# Mutants of an antibody Fv against Rpo4

The target was DNA-directed RNA polymerase subunit Rpo4 from unclassified Theionarchaea.

Target sequence: MVGKRIRKREPLTLSEVKEILSSRRDIGELLYEQGIALDHARKFARLNLEDAQNLVKELTEAGVREDLACKLADIFPQSVQEIHMLFSKERFTADPKELEKIMAIIEKYGES

Starting Fv, with heavy (HC) and light (LC) chains each numbered sequentially: VH: EVQLVQSGAEVKKPGESLKISCKGSGYSFSIFIIAWVRQMPGKGLEWMGMIPPLDSETRYSPSFQGQVTISADKSITTAYLQWSSLKASDTAMYYCARRGYSDIPAFAYWGQGTLVTVSS VL: DIVMTQTPLSSPVTLGQPASISCRSSQSLVDSYGDTRLSWLQQRPGQPPRLLIYKASNRFSGVPDRFSGSGAGTDFTLKISRVEAEDVGVYYCMQTIQLPSTFGGGTKVEIK

Predicted structure:
């Protein structure tokens, strides 16, 4: 805690991880763990970089903790139930009205 | 909107130092690599090197290794190209460009250029 | 370093007629993910370079459909189906598969 900045590393979406690590791979070998993270990000990122960043921004403006907003952008849930499951695992509380608001925000990015 | 805005034209004498800048705006600066490209008068494009702003692991073309220093300051979203001792052969137009890879095309965004003139 | 060879060096063209520019790389530009790391840039007189084509054949946003890219491996072509006055300038191919990134020598397109 004290050895890290108060503004330590910000959480990243898989789309951001994909961009950063793909670019880093061009300039040198990735560490083993970074290679696993890139392969995962390439396989599972659901949104393009811009949409993922915009979704995270809207979710945080709606009161979602930033790390959870990144997870929502990565999971890209299709139902309120999926959001509720994530929040329960992360000990984050939102009432049914808040969950519906969050789902409505996410749904905007599902229509191409 | 994504913009890369470079510092103004420079007129210098051989042996002088110089630091030119490239300020990025309209995007998350630390995610994208900034590259520097030289264009000598009447000549083509030459890739000089690049910097990932997140960790500053700079890379140089062999032709420019030891000739220039590339750096960045994330707090003001700015990349730099720097000479400790200019030569007349450094007279050129210098561009910065944003290098993407995956969802965003590499070199989609360029600065307007900084003309550097070095003469006695 | 990957050598990028462009032909022709100069392409004088009658307005409304097609132009074709060739680029050859000294080694394959296909990366381990199957992407072809070849871009085409346009530089109009007095202007910075402008991206036209990325990944060999994809038109960048805002680029007119008279521009098309083709090719694979080491041999690439940029075509302008009907040259307009605004197409005057120098065209460069560029590889981003390995450092240092390298450019072709350029092809000047001009109206005769």
């Amino acid at each position: 805690m004290v050895g890290k900045r108060i503004r330590k590393r910000e959480p990243l979406t898989l789309s951001e991880v994909k961009e950063i690590l793909s670019s880093r791979r061009d300039i040198g070998e990735l560490l083993y763990e970074q290679g696993i993270a890139l392969d995962h990000a390439r396989k599972f990122a659901r949104l393009n970089l811009e949409d993922a960043q915009n979704l995270v921004k809207e979710l945080t403006e709606a009161g979602v903790r930033e790390d959870l907003a990144c997870k929502l952008a990565d999971i890209f849930p299709q139902s309120v139930q999926e959001i509720h499951m994530l929040f329960s695992k992360e000990r984050f509380t939102a009432d049914p009205k808040e969950l519906e608001k969050i789902m409505a925000i996410i749904e905007k990015y599902g229509e191409s | 909107e994504v913009q890369l805005v470079q510092s103004g034209a420079e007129v210098k004498k051989p042996g002088e130092s110089l630091k030119i800048s490239c300020k990025g705006s309209g995007y998350s600066f630390s995610i994208f690599i900034i590259a520097w490209v030289r264009q000598m008068p009447g000549k083509g494009l030459e890739w000089m090197g690049m910097i990932p702003p997140l960790d500053s692991e700079t890379r140089y073309s062999p032709s420019f290794q030891g000739q220039v220093t590339i750096s960045a300051d994330k707090s003001i979203t700015t990349a730099y190209l720097q000479w400790s001792s200019l030569k007349a052969s450094d007279t050129a137009m210098y561009y910065c460009a944003r290098r993407g890879y995956s969802d965003i095309p590499a070199f989609a965004y360029w600065g307007q250029g900084t003309l550097v003139t070095v003469s006695s | 370093d990957i050598v990028m060879t462009q032909t022709p060096l100069s392409s004088p063209v009658t307005l409304g007629q097609p132009a074709s520019i060739s680029c050859r790389s000294s080694q394959s530009l296909v990366d381990s993910y199957g992407d072809t790391r070849l871009s085409w840039l346009q530089q109009r007189p007095g202007q910075p370079p402008r991206l036209l084509i990325y990944k060999a054949s994809n038109r960048f946003s805002g680029v007119p459909d008279r521009f098309s890219g083709s090719g694979a491996g080491t041999d690439f072509t940029l075509k302008i189906s009907r040259v307009e006055a605004e197409d005057v300038g120098v065209y460069y191919c560029m590889q981003t598969i390995q450092l240092p990134s390298t450019f072709g020598g350029g092809t000047k397109v001009e109206i005769k």

Binding was never measured; all structures and outcomes were computational predictions.

Mutant 1. HC Arg99 to Ala and LC Ser32 to Trp were made in the starting Fv, the initial reference. The arginine had formed a salt bridge with target Asp26, and the serine a hydrogen bond with target Arg25. The mutations probably left the Fv binding far less tightly. No reliable complex was modelled, but a lost charge pair or the bulky indole could have been responsible.

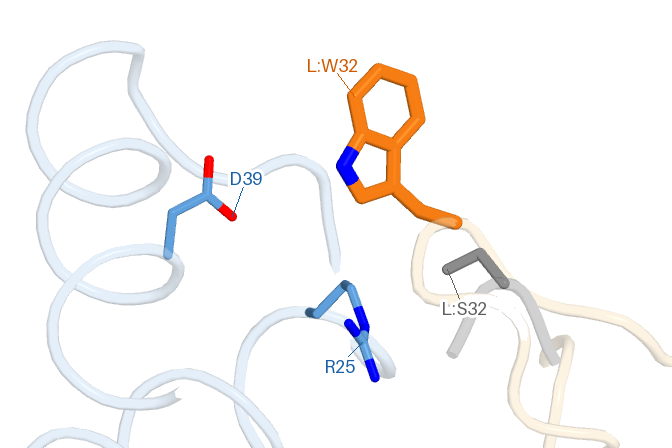
LC Ser32 to Trp near target Arg25 and Asp39, with the old side chain gray, the new one orange and target residues blue. Each close-up shows one of several predicted models, with close polar atoms joined by dashes; a bond that most other predictions lack is treated as absent in the text.

Mutant 2. HC Ile31 to Phe was paired with HC Arg99 to Val. The isoleucine had rested against target Glu16, Glu19 and Ile20, and the arginine against Asp26. In silico, the pair sharply lowered affinity. The binding geometry was uncertain, although removal of HC Arg99, shared with mutant 1, suggested that its salt bridge mattered.

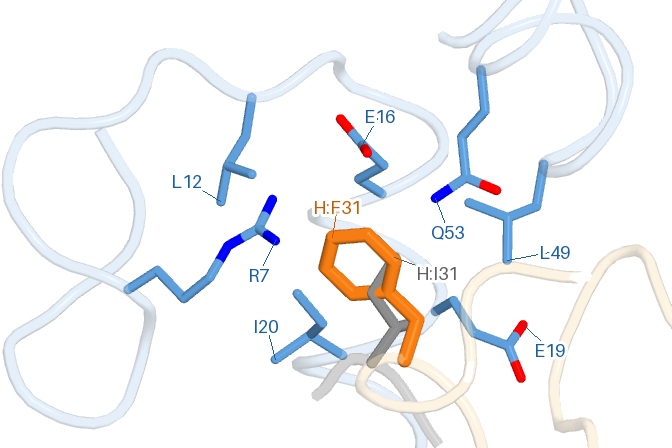
HC Ile31 to Phe near target Glu16, Glu19, Ile20 and Leu49.

Mutant 3. HC Ile104 to Asp accompanied LC Tyr33 to Arg. The isoleucine had grazed target Leu49, while the tyrosine lay against target Arg25 and Arg42. Predicted binding went down. The new contacts could not be assigned, but an arginine facing two target arginines may have been repelled.

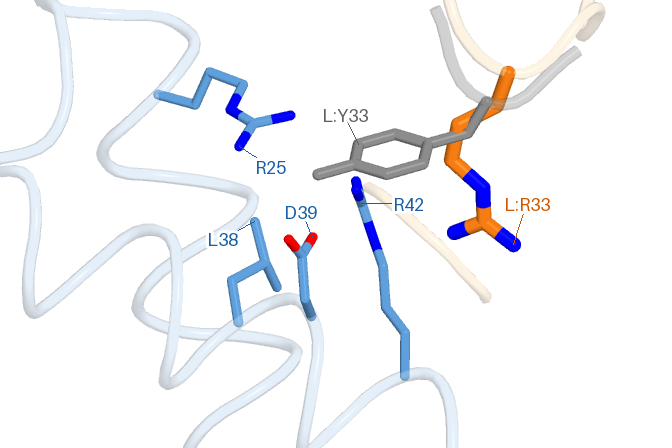
LC Tyr33 to Arg near target Arg25 and Arg42.

Mutant 4. HC Asp103 to Met was combined with LC Tyr33 to Asp. HC Asp103 had formed a salt bridge with target Lys18 and a hydrogen bond with the Leu49 backbone; the tyrosine had contacted target Arg25 and Arg42. The Fv ended up binding worse in the model. Without a dependable structure, loss of the HC Asp103 polar contacts remained only a possible cause.

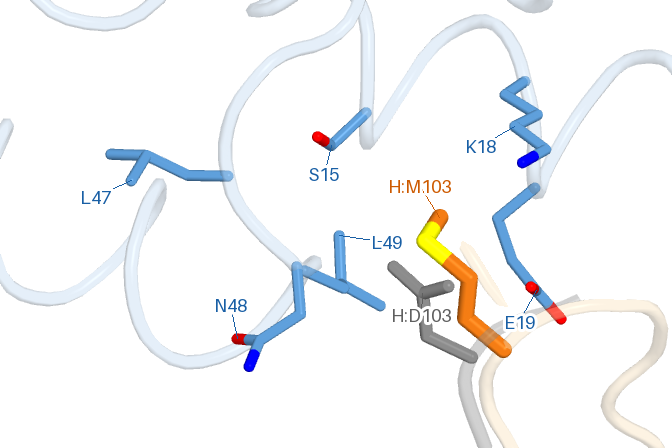
HC Asp103 to Met near target Lys18, Asn48 and Leu49.

Mutant 5. HC Tyr101 to Asn replaced a CDR-H3 residue that touched target Ser22 and hydrogen-bonded through its backbone to Glu19. Computed binding strength grew, and this mutant became the reference. The asparagine only brushed Glu19, but HC Ile33, HC Arg99 and LC Tyr33 gained contact with target Ile27, Ser23 and Leu38, respectively. Removing the ring may have let the loops settle differently, offsetting losses that included the HC Asp103 hydrogen bond.

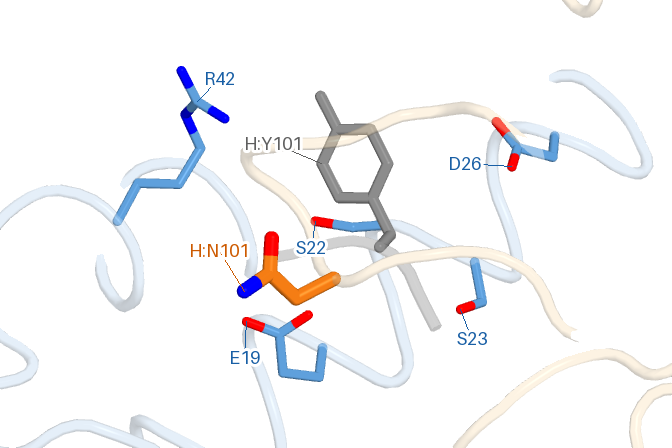
HC Tyr101 to Asn near target Glu19 and Ser22.

Mutant 6. HC Ile33 to Ala was made with LC Tyr33 to Asp. The isoleucine had contacted target Ser23 and Ile27; the tyrosine had covered target Arg25, Leu38 and Arg42 and hydrogen-bonded to Asp39. Owing to these mutations, the modelled complex weakened. The aspartate paired with both arginines, but the alanine kept no stable contact, so lost packing may have outweighed the new salt bridges.

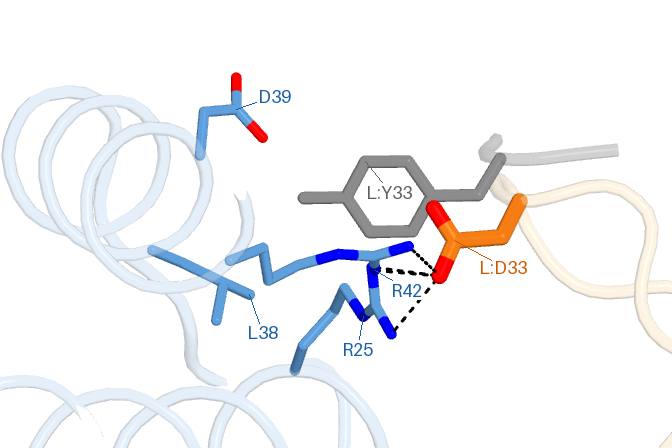
LC Tyr33 to Asp near target Arg25, Leu38, Asp39 and Arg42.

Mutant 7. HC Ile31 to Phe was paired with LC Tyr33 to Glu. The isoleucine had touched target Glu16, Glu19, Ile20 and Leu49, and the tyrosine Arg25, Leu38, Asp39 and Arg42. The pair probably left the Fv binding more tightly, and both mutations entered the reference. The phenylalanine lay against Glu16, Ile20 and Leu49, while the glutamate formed salt bridges with both arginines. Either fuller hydrophobic packing or charge pairing could have contributed.

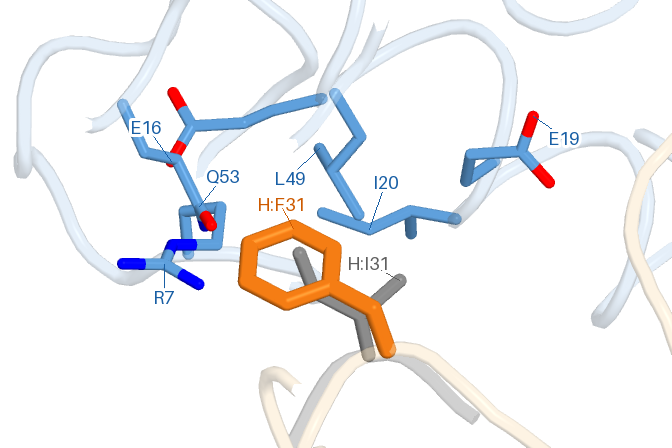
HC Ile31 to Phe near target Glu16, Ile20 and Leu49.

Mutant 8. HC Leu54 to Tyr accompanied HC Arg99 to Gln. The leucine had contacted target Ile20, and the arginine had bonded to target Ser22 and Asp26. In silico, affinity fell steeply. The tyrosine additionally reached target Ile6 and Leu12, but the glutamine merely grazed Ile27. Like alanine and valine, neutral glutamine could not form the Asp26 salt bridge, a likely cause that was never tested alone.

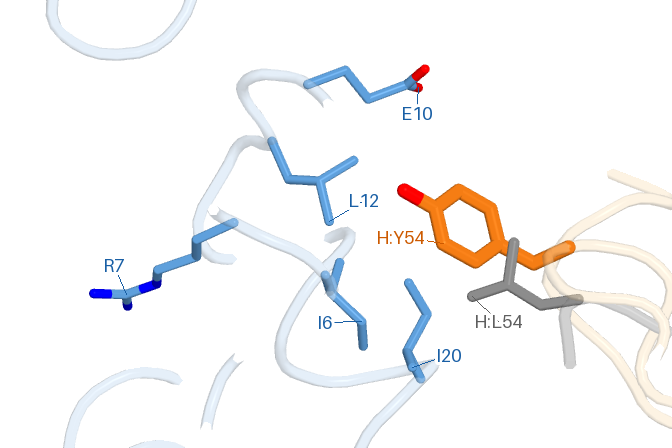
HC Leu54 to Tyr near target Ile6, Leu12 and Ile20.

Mutant 9. HC Phe31 to Leu was combined with HC Arg59 to Trp. The phenylalanine had covered target Glu16, Ile20 and Leu49; the arginine had hydrogen-bonded to the backbone of target Ile27. Predicted binding went down markedly. The leucine missed Glu16, the tryptophan found no lasting partner, and the Fv shifted on the target, suggesting that one or both replaced residues had helped position it.

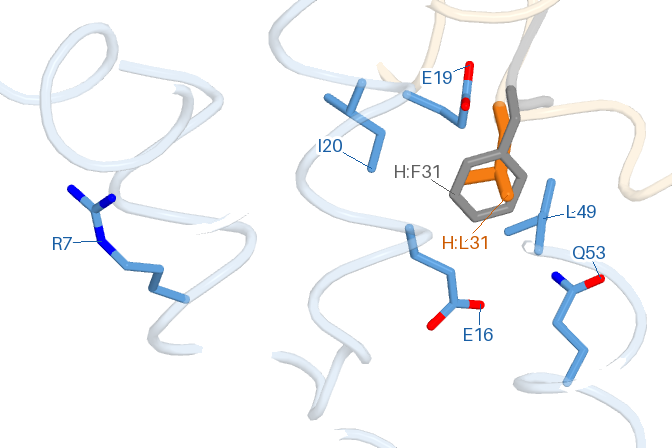
HC Phe31 to Leu near target Glu16, Ile20 and Leu49.

Mutant 10. HC Phe31 to Ile and LC Glu33 to Asp altered the ring on target Glu16, Ile20 and Leu49 and the carboxylate bridging target Arg25 and Arg42. The Fv ended up with worse computed binding. The aspartate kept both salt bridges, whereas the isoleucine missed Leu49, making poorer packing a plausible reason.

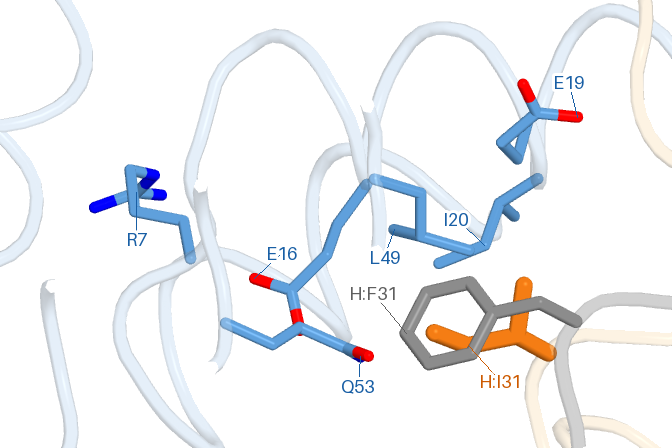
HC Phe31 to Ile near target Glu16, Ile20 and Leu49.

Mutant 11. HC Ile33 to Ala was made with HC Ser102 to Gly. The isoleucine had touched target Ser23; the serine had touched target Lys18 and hydrogen-bonded to Glu19 through both side chain and backbone. Expected binding strength shrank greatly. The alanine scarcely reached Ser23, and the glycine made only backbone hydrogen bonds, to target Glu19 and Ser22. Lost side-chain contacts and a more flexible CDR-H3 may both have counted.

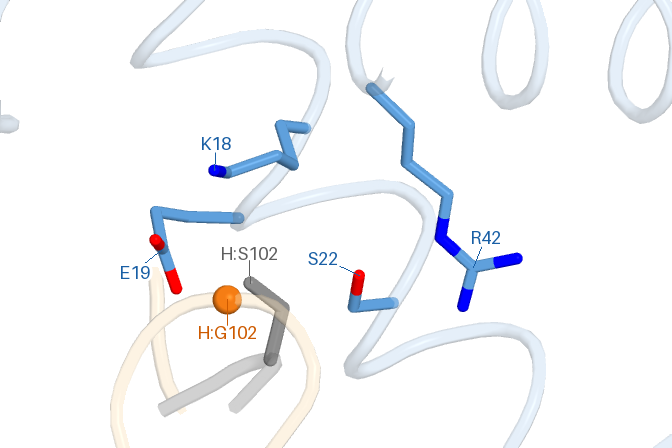
HC Ser102 to Gly near target Lys18, Glu19 and Ser22.

Mutant 12. HC Phe31 to Ile, made alone, removed the ring contacting target Glu16, Ile20 and Leu49. Owing to this mutation, the predicted complex weakened. The isoleucine touched target Glu19, Ile20 and Leu49, and HC Arg99 lost its hydrogen bond to target Ser22. This isolated a preference for phenylalanine, whose broad ring presumably fitted the patch better.

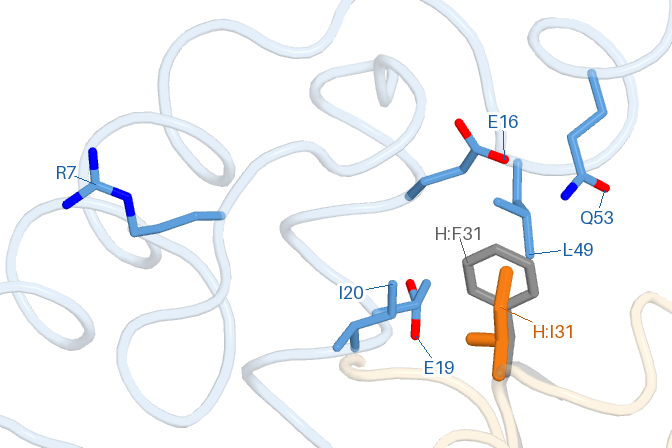
HC Phe31 to Ile near target Glu16, Glu19, Ile20 and Leu49.

Mutant 13. HC Ser28 to Thr added a methyl group to a CDR-H1 residue hydrogen-bonded to target Gln53. It probably left the Fv binding less tightly. That bond survived, and the HC Phe31 backbone gained another to target Ser23, so the contacts did not explain the decline.

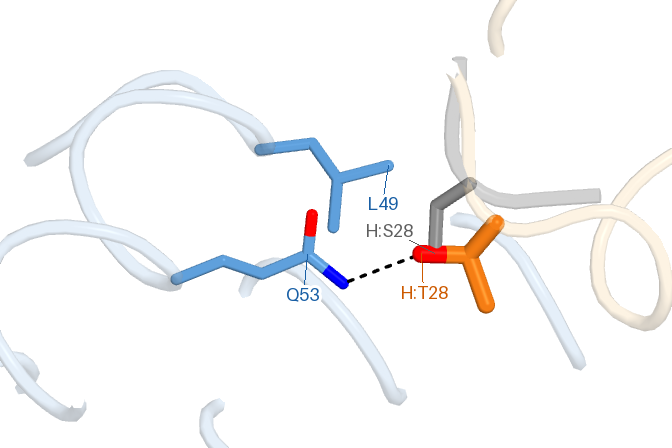
HC Ser28 to Thr near target Leu49 and Gln53.

Mutant 14. HC Pro52 to Phe was paired with LC Glu33 to Tyr. The CDR-H2 proline had touched target Ile27, and the glutamate had bridged target Arg25 and Arg42. In silico, the pair raised affinity, and the mutant became the reference. The phenylalanine spanned target Ile20, Ser23, Arg24 and Ile27; the tyrosine lay against Arg25, Leu38 and Arg42 and hydrogen-bonded to Asp39. Broader packing along the target's helices was the likely reason, though neither mutation could be credited separately.

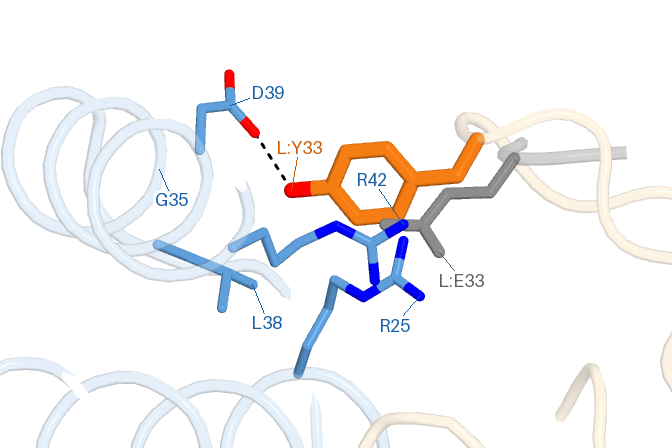
LC Glu33 to Tyr near target Arg25, Leu38, Asp39 and Arg42.

Mutant 14 was the best overall, with a confidently modelled interface and far better predicted binding than the start. It carried HC Ile31 to Phe, HC Pro52 to Phe and HC Tyr101 to Asn, with the LC back at its starting sequence.

Final Fv: VH: EVQLVQSGAEVKKPGESLKISCKGSGYSFSFFIIAWVRQMPGKGLEWMGMIFPLDSETRYSPSFQGQVTISADKSITTAYLQWSSLKASDTAMYYCARRGNSDIPAFAYWGQGTLVTVSS VL: DIVMTQTPLSSPVTLGQPASISCRSSQSLVDSYGDTRLSWLQQRPGQPPRLLIYKASNRFSGVPDRFSGSGAGTDFTLKISRVEAEDVGVYYCMQTIQLPSTFGGGTKVEIK

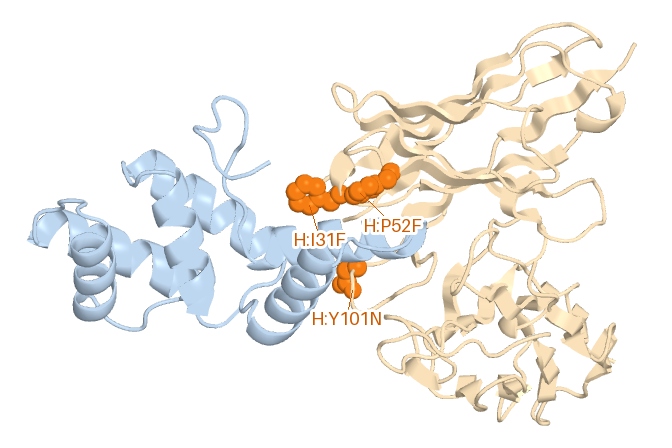
The final complex, with the target pale blue, the Fv pale orange and side chains differing from the start as orange spheres.

The predictions favored aromatic packing on the target's helical face: HC Phe31 over Ile20 and Leu49 and, less certainly, HC Phe52 between Ile20 and Ile27. Size was not always an advantage, since asparagine was preferred to tyrosine at HC position 101. The favored polar contacts joined HC Arg99 to target Asp26, HC Ser102 to Glu19 and HC Ser28 to Gln53. Facing target Arg25 and Arg42, LC position 33 accommodated tyrosine or glutamate, whereas arginine and aspartate appeared only in mutants predicted to bind worse.

The predictions disfavored isoleucine at HC position 31 and threonine at HC position 28. On evidence from paired mutations only, they also argued against neutralizing HC Arg99, trimming HC Ile33 or HC Ser102, and replacing HC Arg59 with tryptophan.